# Changing a minibinder against ARR17, residue by residue

The target is the two-component response regulator ARR17, from Geobacteraceae.

Target sequence: MKSVKILLVEDNPDDEFLTTRILCKLGYSAIDVVHQGGEALEYLFGEETHNYSTAIPIKKPDVILLDMRMPLINGIEFLEAAHANLKTHEIPVIVISSSKQEKEVNRCIELGAKAFLNKPLDSIEIGRAIVDYCPNHP

Starting binder sequence: MSRRERRKERRRKILRILFRAALKDNKIFAKLFREAKSAGAPPEIQDFFEQLAGRAAALMLRFARKMRQ

Co-folded model of the target and the binder:
């Protein structure tokens, strides 16, 4: 089993199941799942609002797998927040999307995404992306 | 769409506007903090921008949480 800590941000239960299954087959067991961009921000920044400027993330994943289409707070808004934040901009983000629009891909890269993967997920592509971009990957 | 659902959607629209404003402020102050740190500015100036970025991030999270309610 691999020790890499993965945060999966995915609101669709079918896609969550499929992605988690692929990750488990690749040997990843430390997988936390959140279902909205706001939940992802709370996961990273915690719930402490009074001392937020000095807050260290309560949990710091080694990689974030981010779905772009989510209700309320979408993937672009999440990327903007994570890219701007002093404690989280170093965490690699791998975007997963059904979109093939070059404009959206370019925006994600501009906001610091390390890779953009299309659904349906290929286990080889996602495995390679995690290995390439996770700083503590053995 | 029911009257209750229309009120909830209008509330979410307002909260999204506020969320985006707080996100914009967070981006500005985080950038200013990084620039001040890189330039070797006095710690007081660095702390000032870091605190502003943190306050904006706290508002951002509060508005995001309220949208789920």
């Amino acid at each position: 089993m691999k020790s890499v800590k993965i945060l999966l941000v995915e609101d669709n239960p079918d896609d969550e199941f499929l992605t988690t299954r692929i990750l488990c087959k690749l040997g990843y067991s430390a997988i936390d799942v959140v279902h909205q961009g706001g939940e992802a921000l709370e996961y990273l920044f915690g719930e402490e609002t009074h001392n937020y400027s000095t807050a260290i993330p309560i949990k710091k994943p080694d990689v974030i797998l981010l779905d772009m289409r989510m209700p309320l707070i979408n993937g672009i808004e999440f990327l903007e927040a994570a890219h701007a934040n002093l404690k989280t901009h170093e965490i690699p983000v791998i975007v997963i999307s059904s979109s093939k629009q070059e404009k959206e891909v370019n925006r994600c890269i501009e906001l610091g995404a390390k890779a953009f993967l299309n659904k349906p997920l290929d286990s080889i592509e996602i495995g390679r992306a995690i290995v390439d971009y996770c700083p503590n990957h053995p | 769409m029911s009257r209750r659902e229309r009120r909830k959607e209008r509330r979410r629209k307002i909260l999204r506007i506020l969320f985006r404003a707080a996100l914009k402020d967070n981006k500005i102050f985080a950038k200013l903090f990084r620039e001040a740190k890189s330039a070797g500015a006095p710690p007081e100036i660095q702390d000032f921008f870091e605190q502003l970025a943190g306050r904006a991030a706290a508002l951002m999270l509060r508005f995001a949480r309220k949208m789920r309610q």

Every structure and outcome here is a computed prediction, and none has been tested by experiment.

## Design 1

What should we expect from methionine in place of the binder's Arg68? Predicted binding is impaired relative to the starting design.

Arg68, on the binder's second helix, lies against the target's Gln36, Glu39 and Leu72 and forms a salt bridge with its Glu42. Methionine is also long and flexible but has no charge to offer those glutamates. That may be the cost here, though this design cannot be placed reliably on the target.

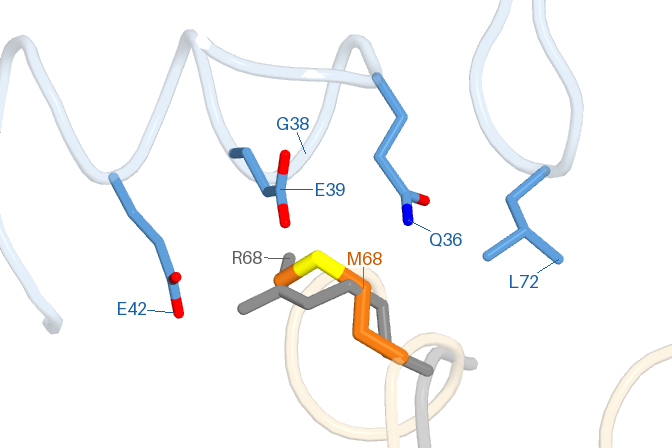
Methionine in place of Arg68 near the target's Gln36, Glu39 and Glu42, with the old side chain gray, the new one orange and target residues blue. Here and below, any dashes link polar atoms that lie close in one sampled model; a bond that most other predictions lack is treated as absent in the text.

## Design 2

Does the binder gain or lose affinity with methionine in place of Gln51? Neither; predicted affinity is about the same.

Position 51, on the second helix, has no lasting contact with the target as either residue, so a more hydrophobic side chain presumably has nothing to bury itself against. The binder's Ala58 loses touch with the target's Thr49 at no evident cost. We keep the starting design.

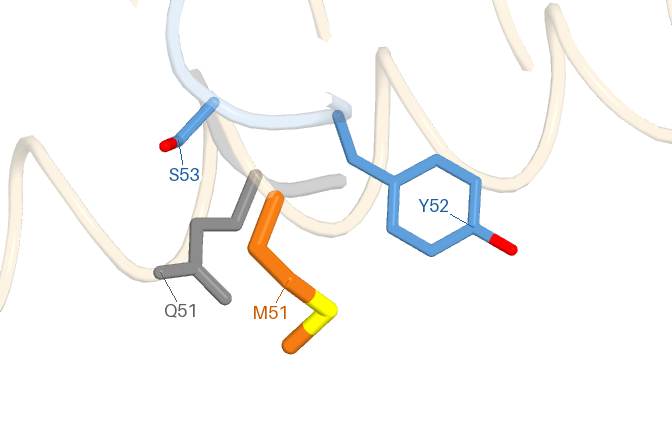
Methionine in place of Gln51, with the target's Tyr52 and Ser53.

## Design 3

Is the binder weaker or stronger with phenylalanine in place of Arg68? Weaker, the prediction says.

An aromatic ring cannot replace the salt bridge to the target's Glu42, and it is stiffer than arginine's chain. Either could matter, but the modelled arrangement is too uncertain to tell us which.

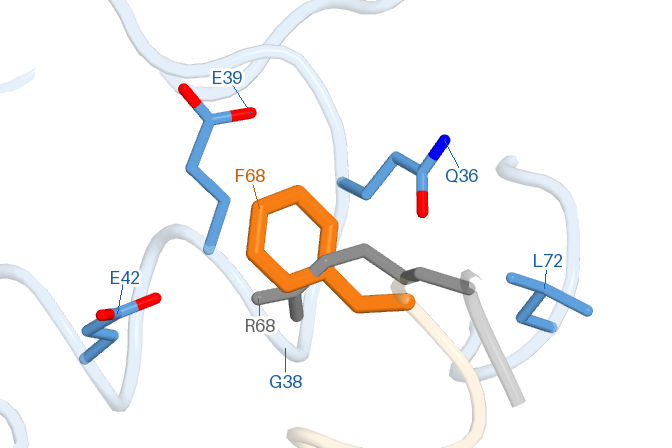
Phenylalanine in place of Arg68, with the target's Gln36, Glu39, Glu42 and Leu72.

## Design 4

Do tyrosine in place of Phe33 and lysine in place of Arg65 compromise binding? No, the design is predicted to roughly match the best design so far, which we keep.

On the binder's first helix, tyrosine rests on the target's Leu86 just as phenylalanine does. On the second, Arg65's salt bridge to the target's Glu42 gives way to a lysine that only grazes Glu42 and Glu47. The binder's Lys27 and Leu61 also slip off the target's Ala84 and Phe45, respectively. The contacts do not explain why these losses cost so little.

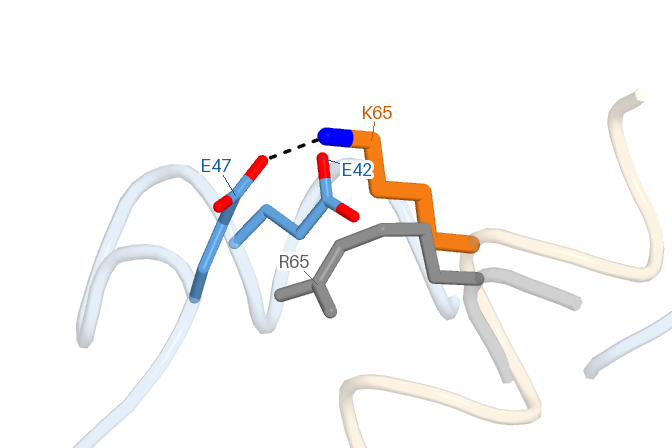
Lysine in place of Arg65, with the target's Glu42 and Glu47.

## Design 5

Gain, loss or no change from phenylalanine in place of Leu23 and glutamate in place of Lys27? A large predicted loss.

Both sit on the first helix. Leu23 nestles against the target's Glu80 and Ala81, while Lys27 pairs with that same glutamate and touches the target's Ala84. The new design has no dependable placement. Glutamate may repel Glu80 and the ring may crowd the target's helix, but we cannot separate the two effects.

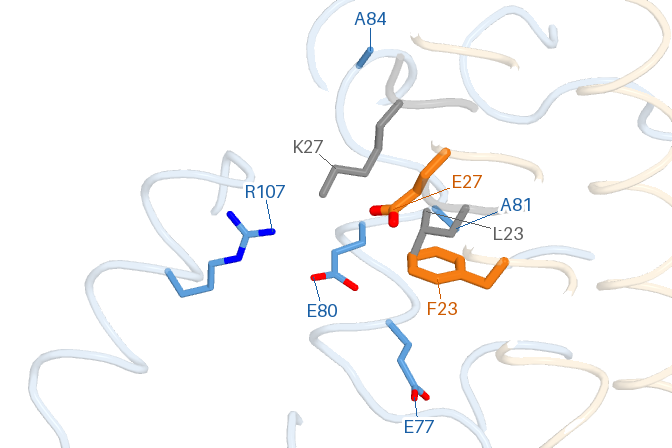
Phenylalanine in place of Leu23 and glutamate in place of Lys27, with the target's Glu80, Ala81 and Ala84.

## Design 6

True or false: with methionine in place of Phe19 and threonine in place of Gln51, the binder falls short of the best design so far? True, it is predicted to bind far less well.

Phe19, on the first helix, spans the target's Leu41, Ile73 and Glu77, and a flexible methionine may cover this largely hydrophobic patch less well than a flat ring. Since Gln51 makes no steady contact, suspicion falls on position 19, though the changes come together and the new contacts are uncertain.

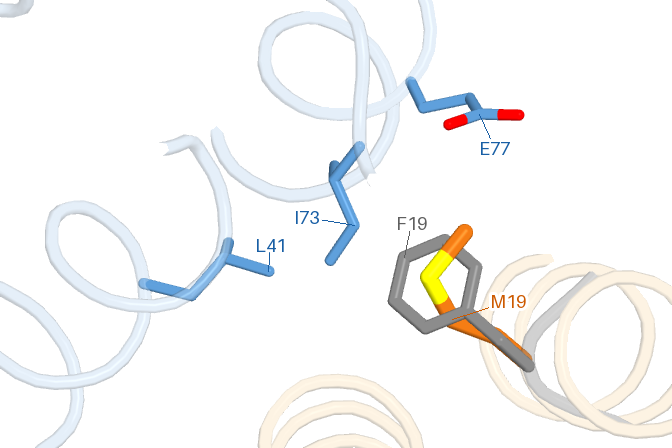
Methionine in place of Phe19, with the target's Leu41, Ile73 and Glu77.

## Design 7

How should binding fare with glutamate in place of Gln51? It is expected to be comparable to the best design so far.

Neither the amide nor the acid holds on to the target, which suggests that the new charge lies outside the working interface. The binder's Arg34 loses its hydrogen bond to the backbone of the target's Ala84, without a clear penalty. The change is not kept.

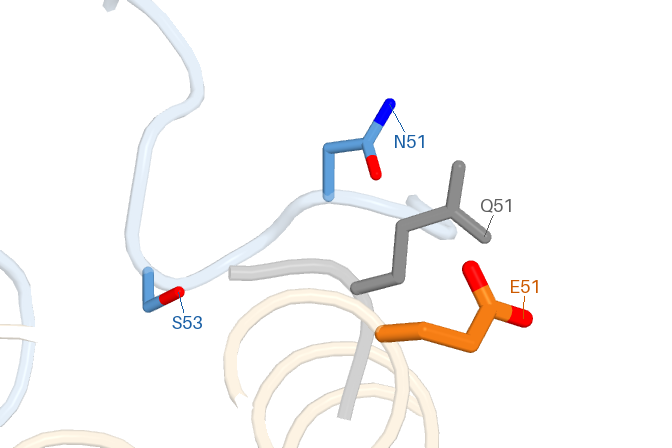
Glutamate in place of Gln51, with the target's Asn51 and Ser53.

## Design 8

With proline in place of Ala57 and glutamate in place of Arg68, is affinity gained or lost? A great deal of predicted affinity is lost.

Ala57 touches the target's Tyr52 from within the second helix, where proline, lacking a backbone amide hydrogen, tends to cause a kink. Glutamate at 68 would bring negative charge toward the target's Glu39 and Glu42. Either could do harm, and no trustworthy arrangement emerges to distinguish them.

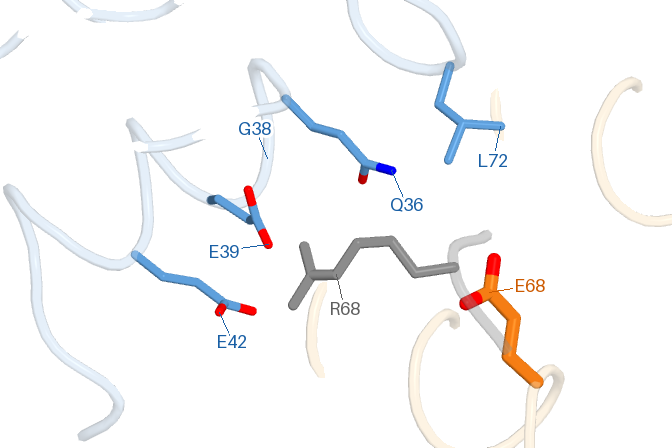
Glutamate in place of Arg68, overlaid on the earlier design's pose, with the target's Gln36, Glu39 and Glu42.

## Design 9

Weaker or stronger, with alanine in place of Leu23 and leucine in place of Arg68? Much weaker, by prediction.

Alanine removes most of the side chain that meets the target's Glu80 and Ala81, and leucine cannot pair with its Glu42. Both binder helices plausibly lose some grip, although where this design sits is left unresolved.

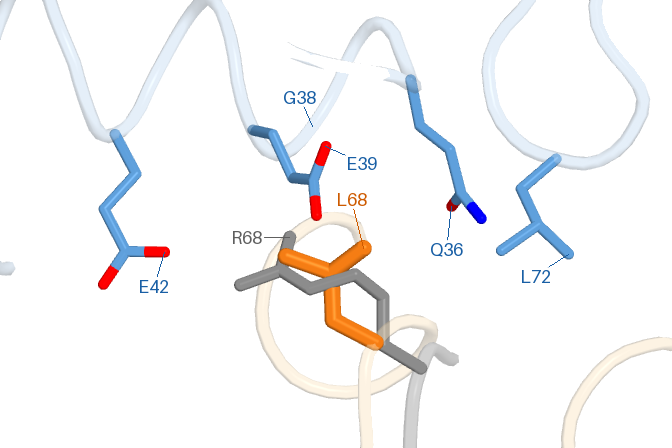
Leucine in place of Arg68, with the target's Gln36, Glu39, Glu42 and Leu72.

## Design 10

Does lysine in place of Ala58 bring a gain, a loss or no change? Essentially no change in predicted binding.

The small alanine, on the second helix, sits against the target's Thr49, whereas lysine merely brushes its His50. The contact with this target loop appears dispensable here, as it does in Design 2. The starting design remains the best design so far.

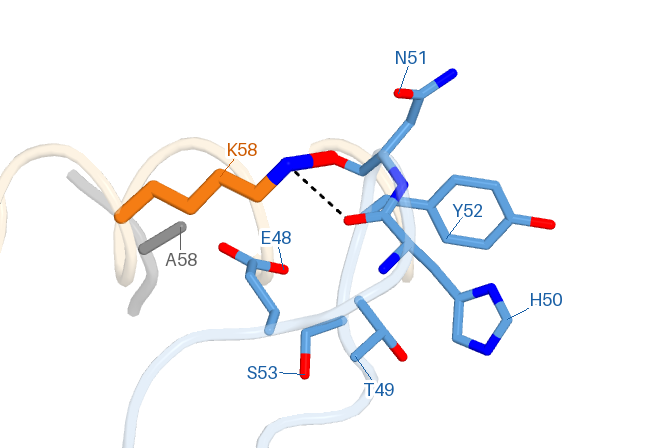
Lysine in place of Ala58, with the target's Thr49, His50 and Tyr52.

## Design 11

Is binding compromised by lysine in place of Arg16 and asparagine in place of Gly54? No, this is a predicted improvement, and both changes are carried forward.

On the first helix, Lys16 keeps arginine's hydrogen bond to the backbone of the target's Leu72 and its salt bridge to Glu77, and now also lies against that glutamate. On the second, Gly54 skims the target's Tyr52, while asparagine finds no steady partner, though replacing glycine may firm up the helix.

Meanwhile, Phe19 leaves the target's Glu77, Lys27 loses its bridge to the target's Glu80, and Arg34 loses its hydrogen bond to the target's Ala84. The contacts alone do not explain the gain, and neither change can claim it.

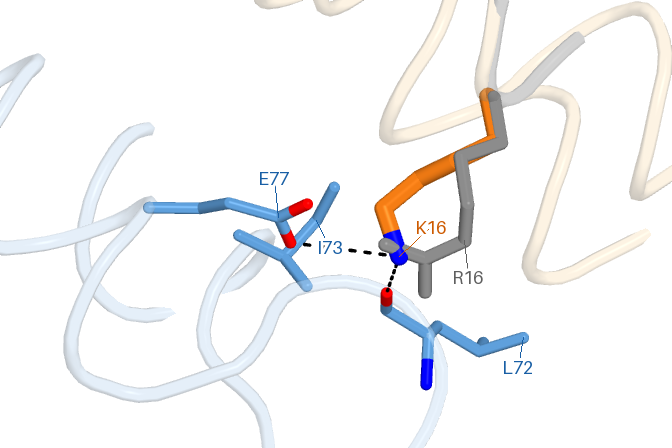
Lysine in place of Arg16, with the target's Leu72, Ile73 and Glu77.

## Design 12

True or false: with leucine in place of Ala57 and methionine in place of Arg68, the binder no longer binds as well as the best design so far? False; it is predicted to bind far better, and we keep both changes.

Ala57 by now has no steady contact, whereas leucine reaches the target's Phe45 and Glu48, giving the aromatic ring a hydrophobic partner. Met68 gives up the salt bridge to the target's Glu42 but still lies along Gln36 and Glu39, and adds Gly38. On the first helix, Phe19 and Leu23 pick up the target's Glu77, and Lys27 recovers its bridge to Glu80, though Lys27 and Met60 leave the target's Ala84 and Ala81, respectively.

Remember that Met68 alone does worse in Design 1. Its effect may depend on Leu57 or the earlier changes, or Leu57 may simply outweigh its cost.

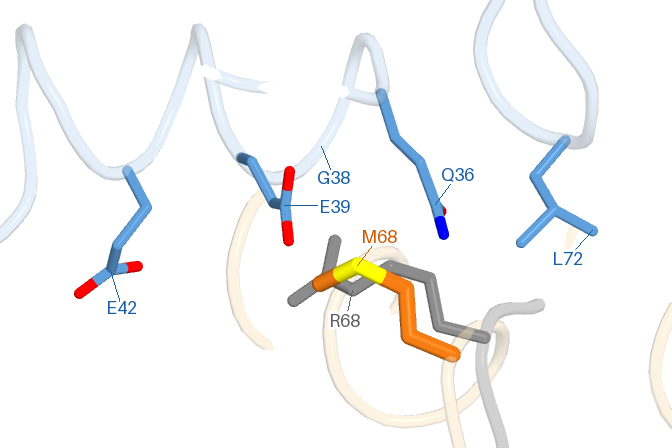
Methionine in place of Arg68, with the target's Gln36, Gly38, Glu39 and Glu42.

## Design 13

What is the likely result of leucine in place of Arg12 and asparagine in place of Lys16? Predicted binding is badly impaired relative to the best design so far.

On the first helix, Leu12 touches the target's Leu72 as arginine does, and Asn16 preserves the hydrogen bond to that residue's backbone. What disappears is the salt bridge from position 16 to the target's Glu77. That is a plausible cause, but both changes remove positive charge near an acidic surface, so both may contribute.

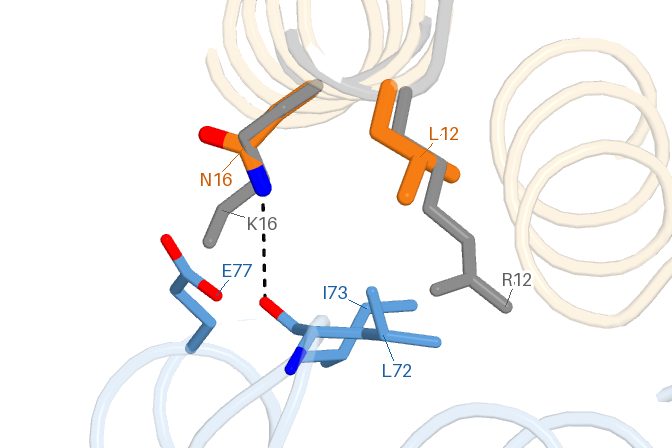
Asparagine in place of Lys16 and leucine in place of Arg12, with the target's Leu72, Ile73 and Glu77.

## Design 14

Does affinity rise or fall with serine in place of Phe19 and lysine in place of Arg65? Computed affinity falls sharply.

Small, polar serine can hardly cover the target's Leu41 and Ile73 as the ring does. Arg65 at this stage bonds to the target's Glu42 and Thr49, and with no reliable placement we cannot say whether lysine does too. Lysine is tolerated in Design 4, which makes serine the likelier cause.

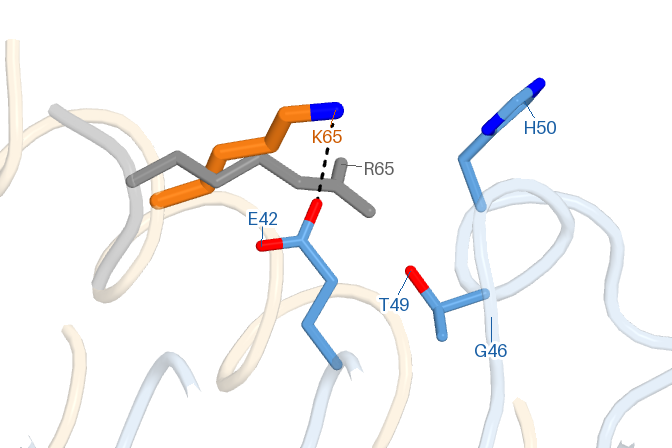
Lysine in place of Arg65, with the target's Glu42 and Thr49.

## Design 15

Do tryptophan in place of Phe19 and aspartate in place of Asn54 make the binder weaker or stronger? Far weaker, as modelled.

Tryptophan meets the same target residues, Leu41, Ile73 and Glu77, and Asp54 settles on the target's Tyr52, which asparagine only grazes. Nearby, Leu23 leaves the target's Glu77, and Lys27 takes over from Ala30 against the target's Ala84. These shifts do not readily explain so large a drop. Perhaps the bigger ring displaces the first helix, or the acidic target disfavors another negative charge.

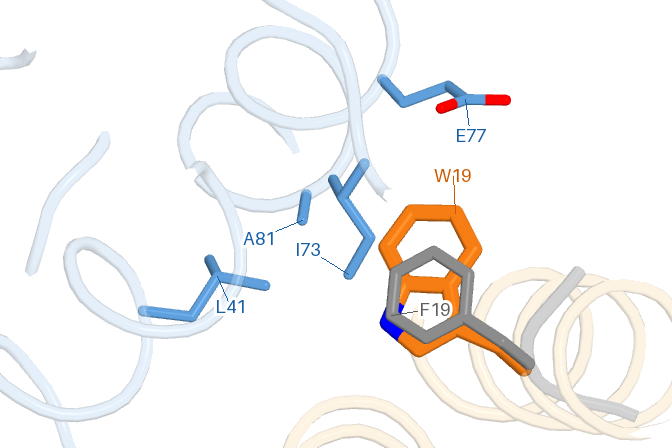
Tryptophan in place of Phe19, with the target's Leu41, Ile73, Glu77 and Ala81.

## Design 16

Do valine in place of Ala30 and methionine in place of Phe33 compromise binding? Yes, they are predicted to.

Ala30, on the first helix, fits against the target's Ala84, while valine makes only glancing contact with Ala84 and Leu86. Met33 still reaches the target's Leu86. Further off, Phe19 and Leu23 lose the target's Glu77, and Leu61 loses the target's Thr49. Branched valine suits a helix less well than alanine, and methionine lacks the ring's broad face, so either may loosen the fit.

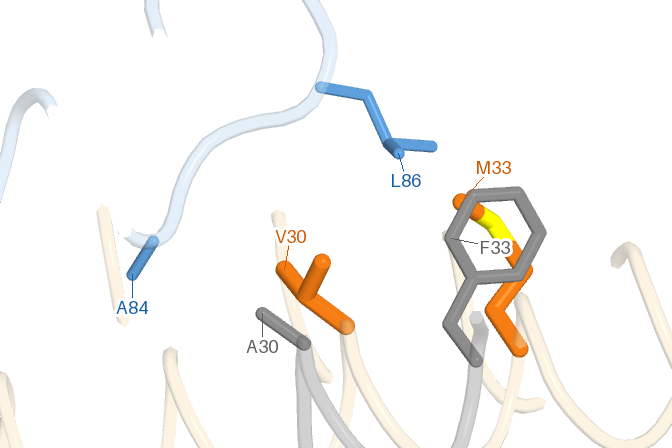
Valine in place of Ala30 and methionine in place of Phe33, with the target's Ala84 and Leu86.

## Design 17

Histidine in place of Lys27 and tyrosine in place of Arg65: gain, loss or no change? A heavy loss is predicted.

Lys27 pairs with the target's Glu80, despite lying near its like-charged Arg107, while histidine just leans on the target's Ala84. Arg65 bonds to the target's Glu42 and Thr49, while tyrosine holds nothing steadily. Losing a salt bridge on each helix probably outweighs Met60's renewed contact with the target's Ala81.

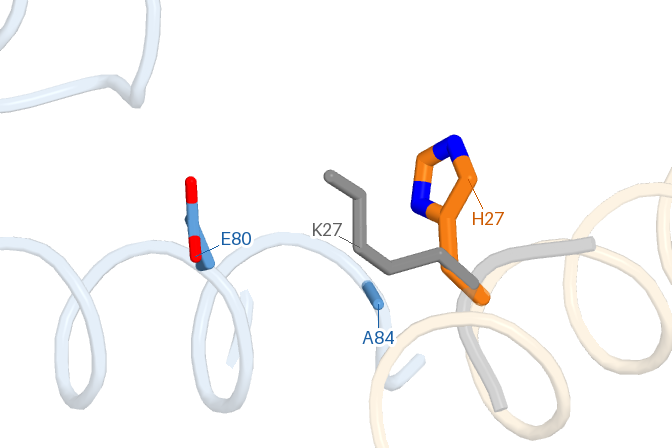
Histidine in place of Lys27, with the target's Glu80 and Ala84.

## Design 18

True or false: with asparagine in place of Ala30, the binder binds less well than the best design so far? False; it is predicted to bind better, and the change is kept.

Asparagine rests on the target's Ala84 just as alanine does. The differences appear on the second helix, where Asn54 meets the target's Ile56, Leu61 and Arg65 press against the target's Glu42, and Met68 leaves the target's Gly38. This lone change earns the credit, but its own contact does not explain why. A small resettling of the binder is one possibility.

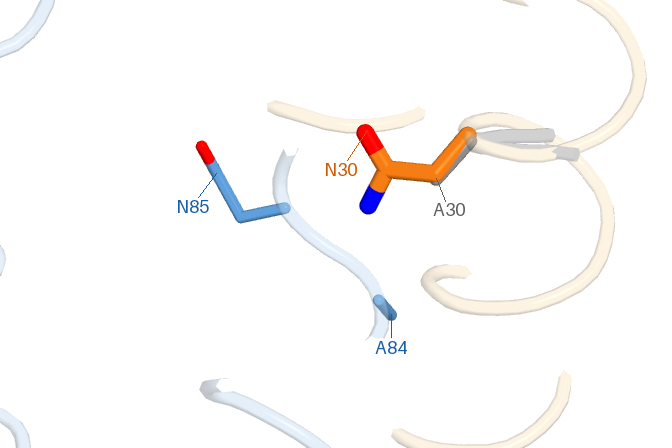
Asparagine in place of Ala30, with the target's Ala84 and Asn85.

## What this target wants

Design 18 is the best overall and is predicted to bind far better than the start. It carries the new residues Lys16, Asn30, Asn54, Leu57 and Met68.

Final binder sequence: MSRRERRKERRRKILKILFRAALKDNKIFNKLFREAKSAGAPPEIQDFFEQLANRALALMLRFARKMMQ

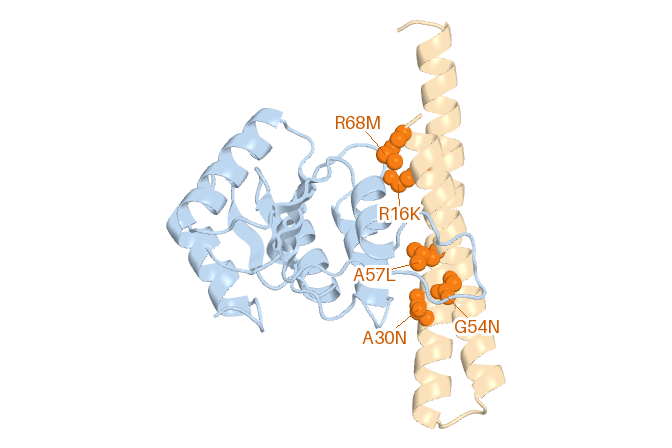
The whole final complex, with the target pale blue, the binder pale orange and the side chains that differ from the start as orange spheres.

The predictions favor a hydrophobic center of well-sized side chains: Phe19 on the target's Leu41 and Ile73, Leu23 on its Ala81, Leu57 on its Phe45, Leu61 on its Leu41, and phenylalanine or tyrosine at 33 on its Leu86. Around that center they favor positive charge, with Lys16 and Arg20 facing the target's Glu77, Lys27 its Glu80, and Arg65 its Glu42.

Asparagine is preferred at binder position 30, while lone changes at 51 and 58 make little difference. Position 68 needs to be judged in context, since methionine does worse than arginine at the start yet belongs to a far better design alongside Leu57.

The predictions argue against replacing Phe19, resizing Leu23, putting proline in the second helix or glutamate at 68, and stripping positive charge from 12, 16, 27 or 65. Each of these warnings comes from paired changes, so each remains an inference about the single residue.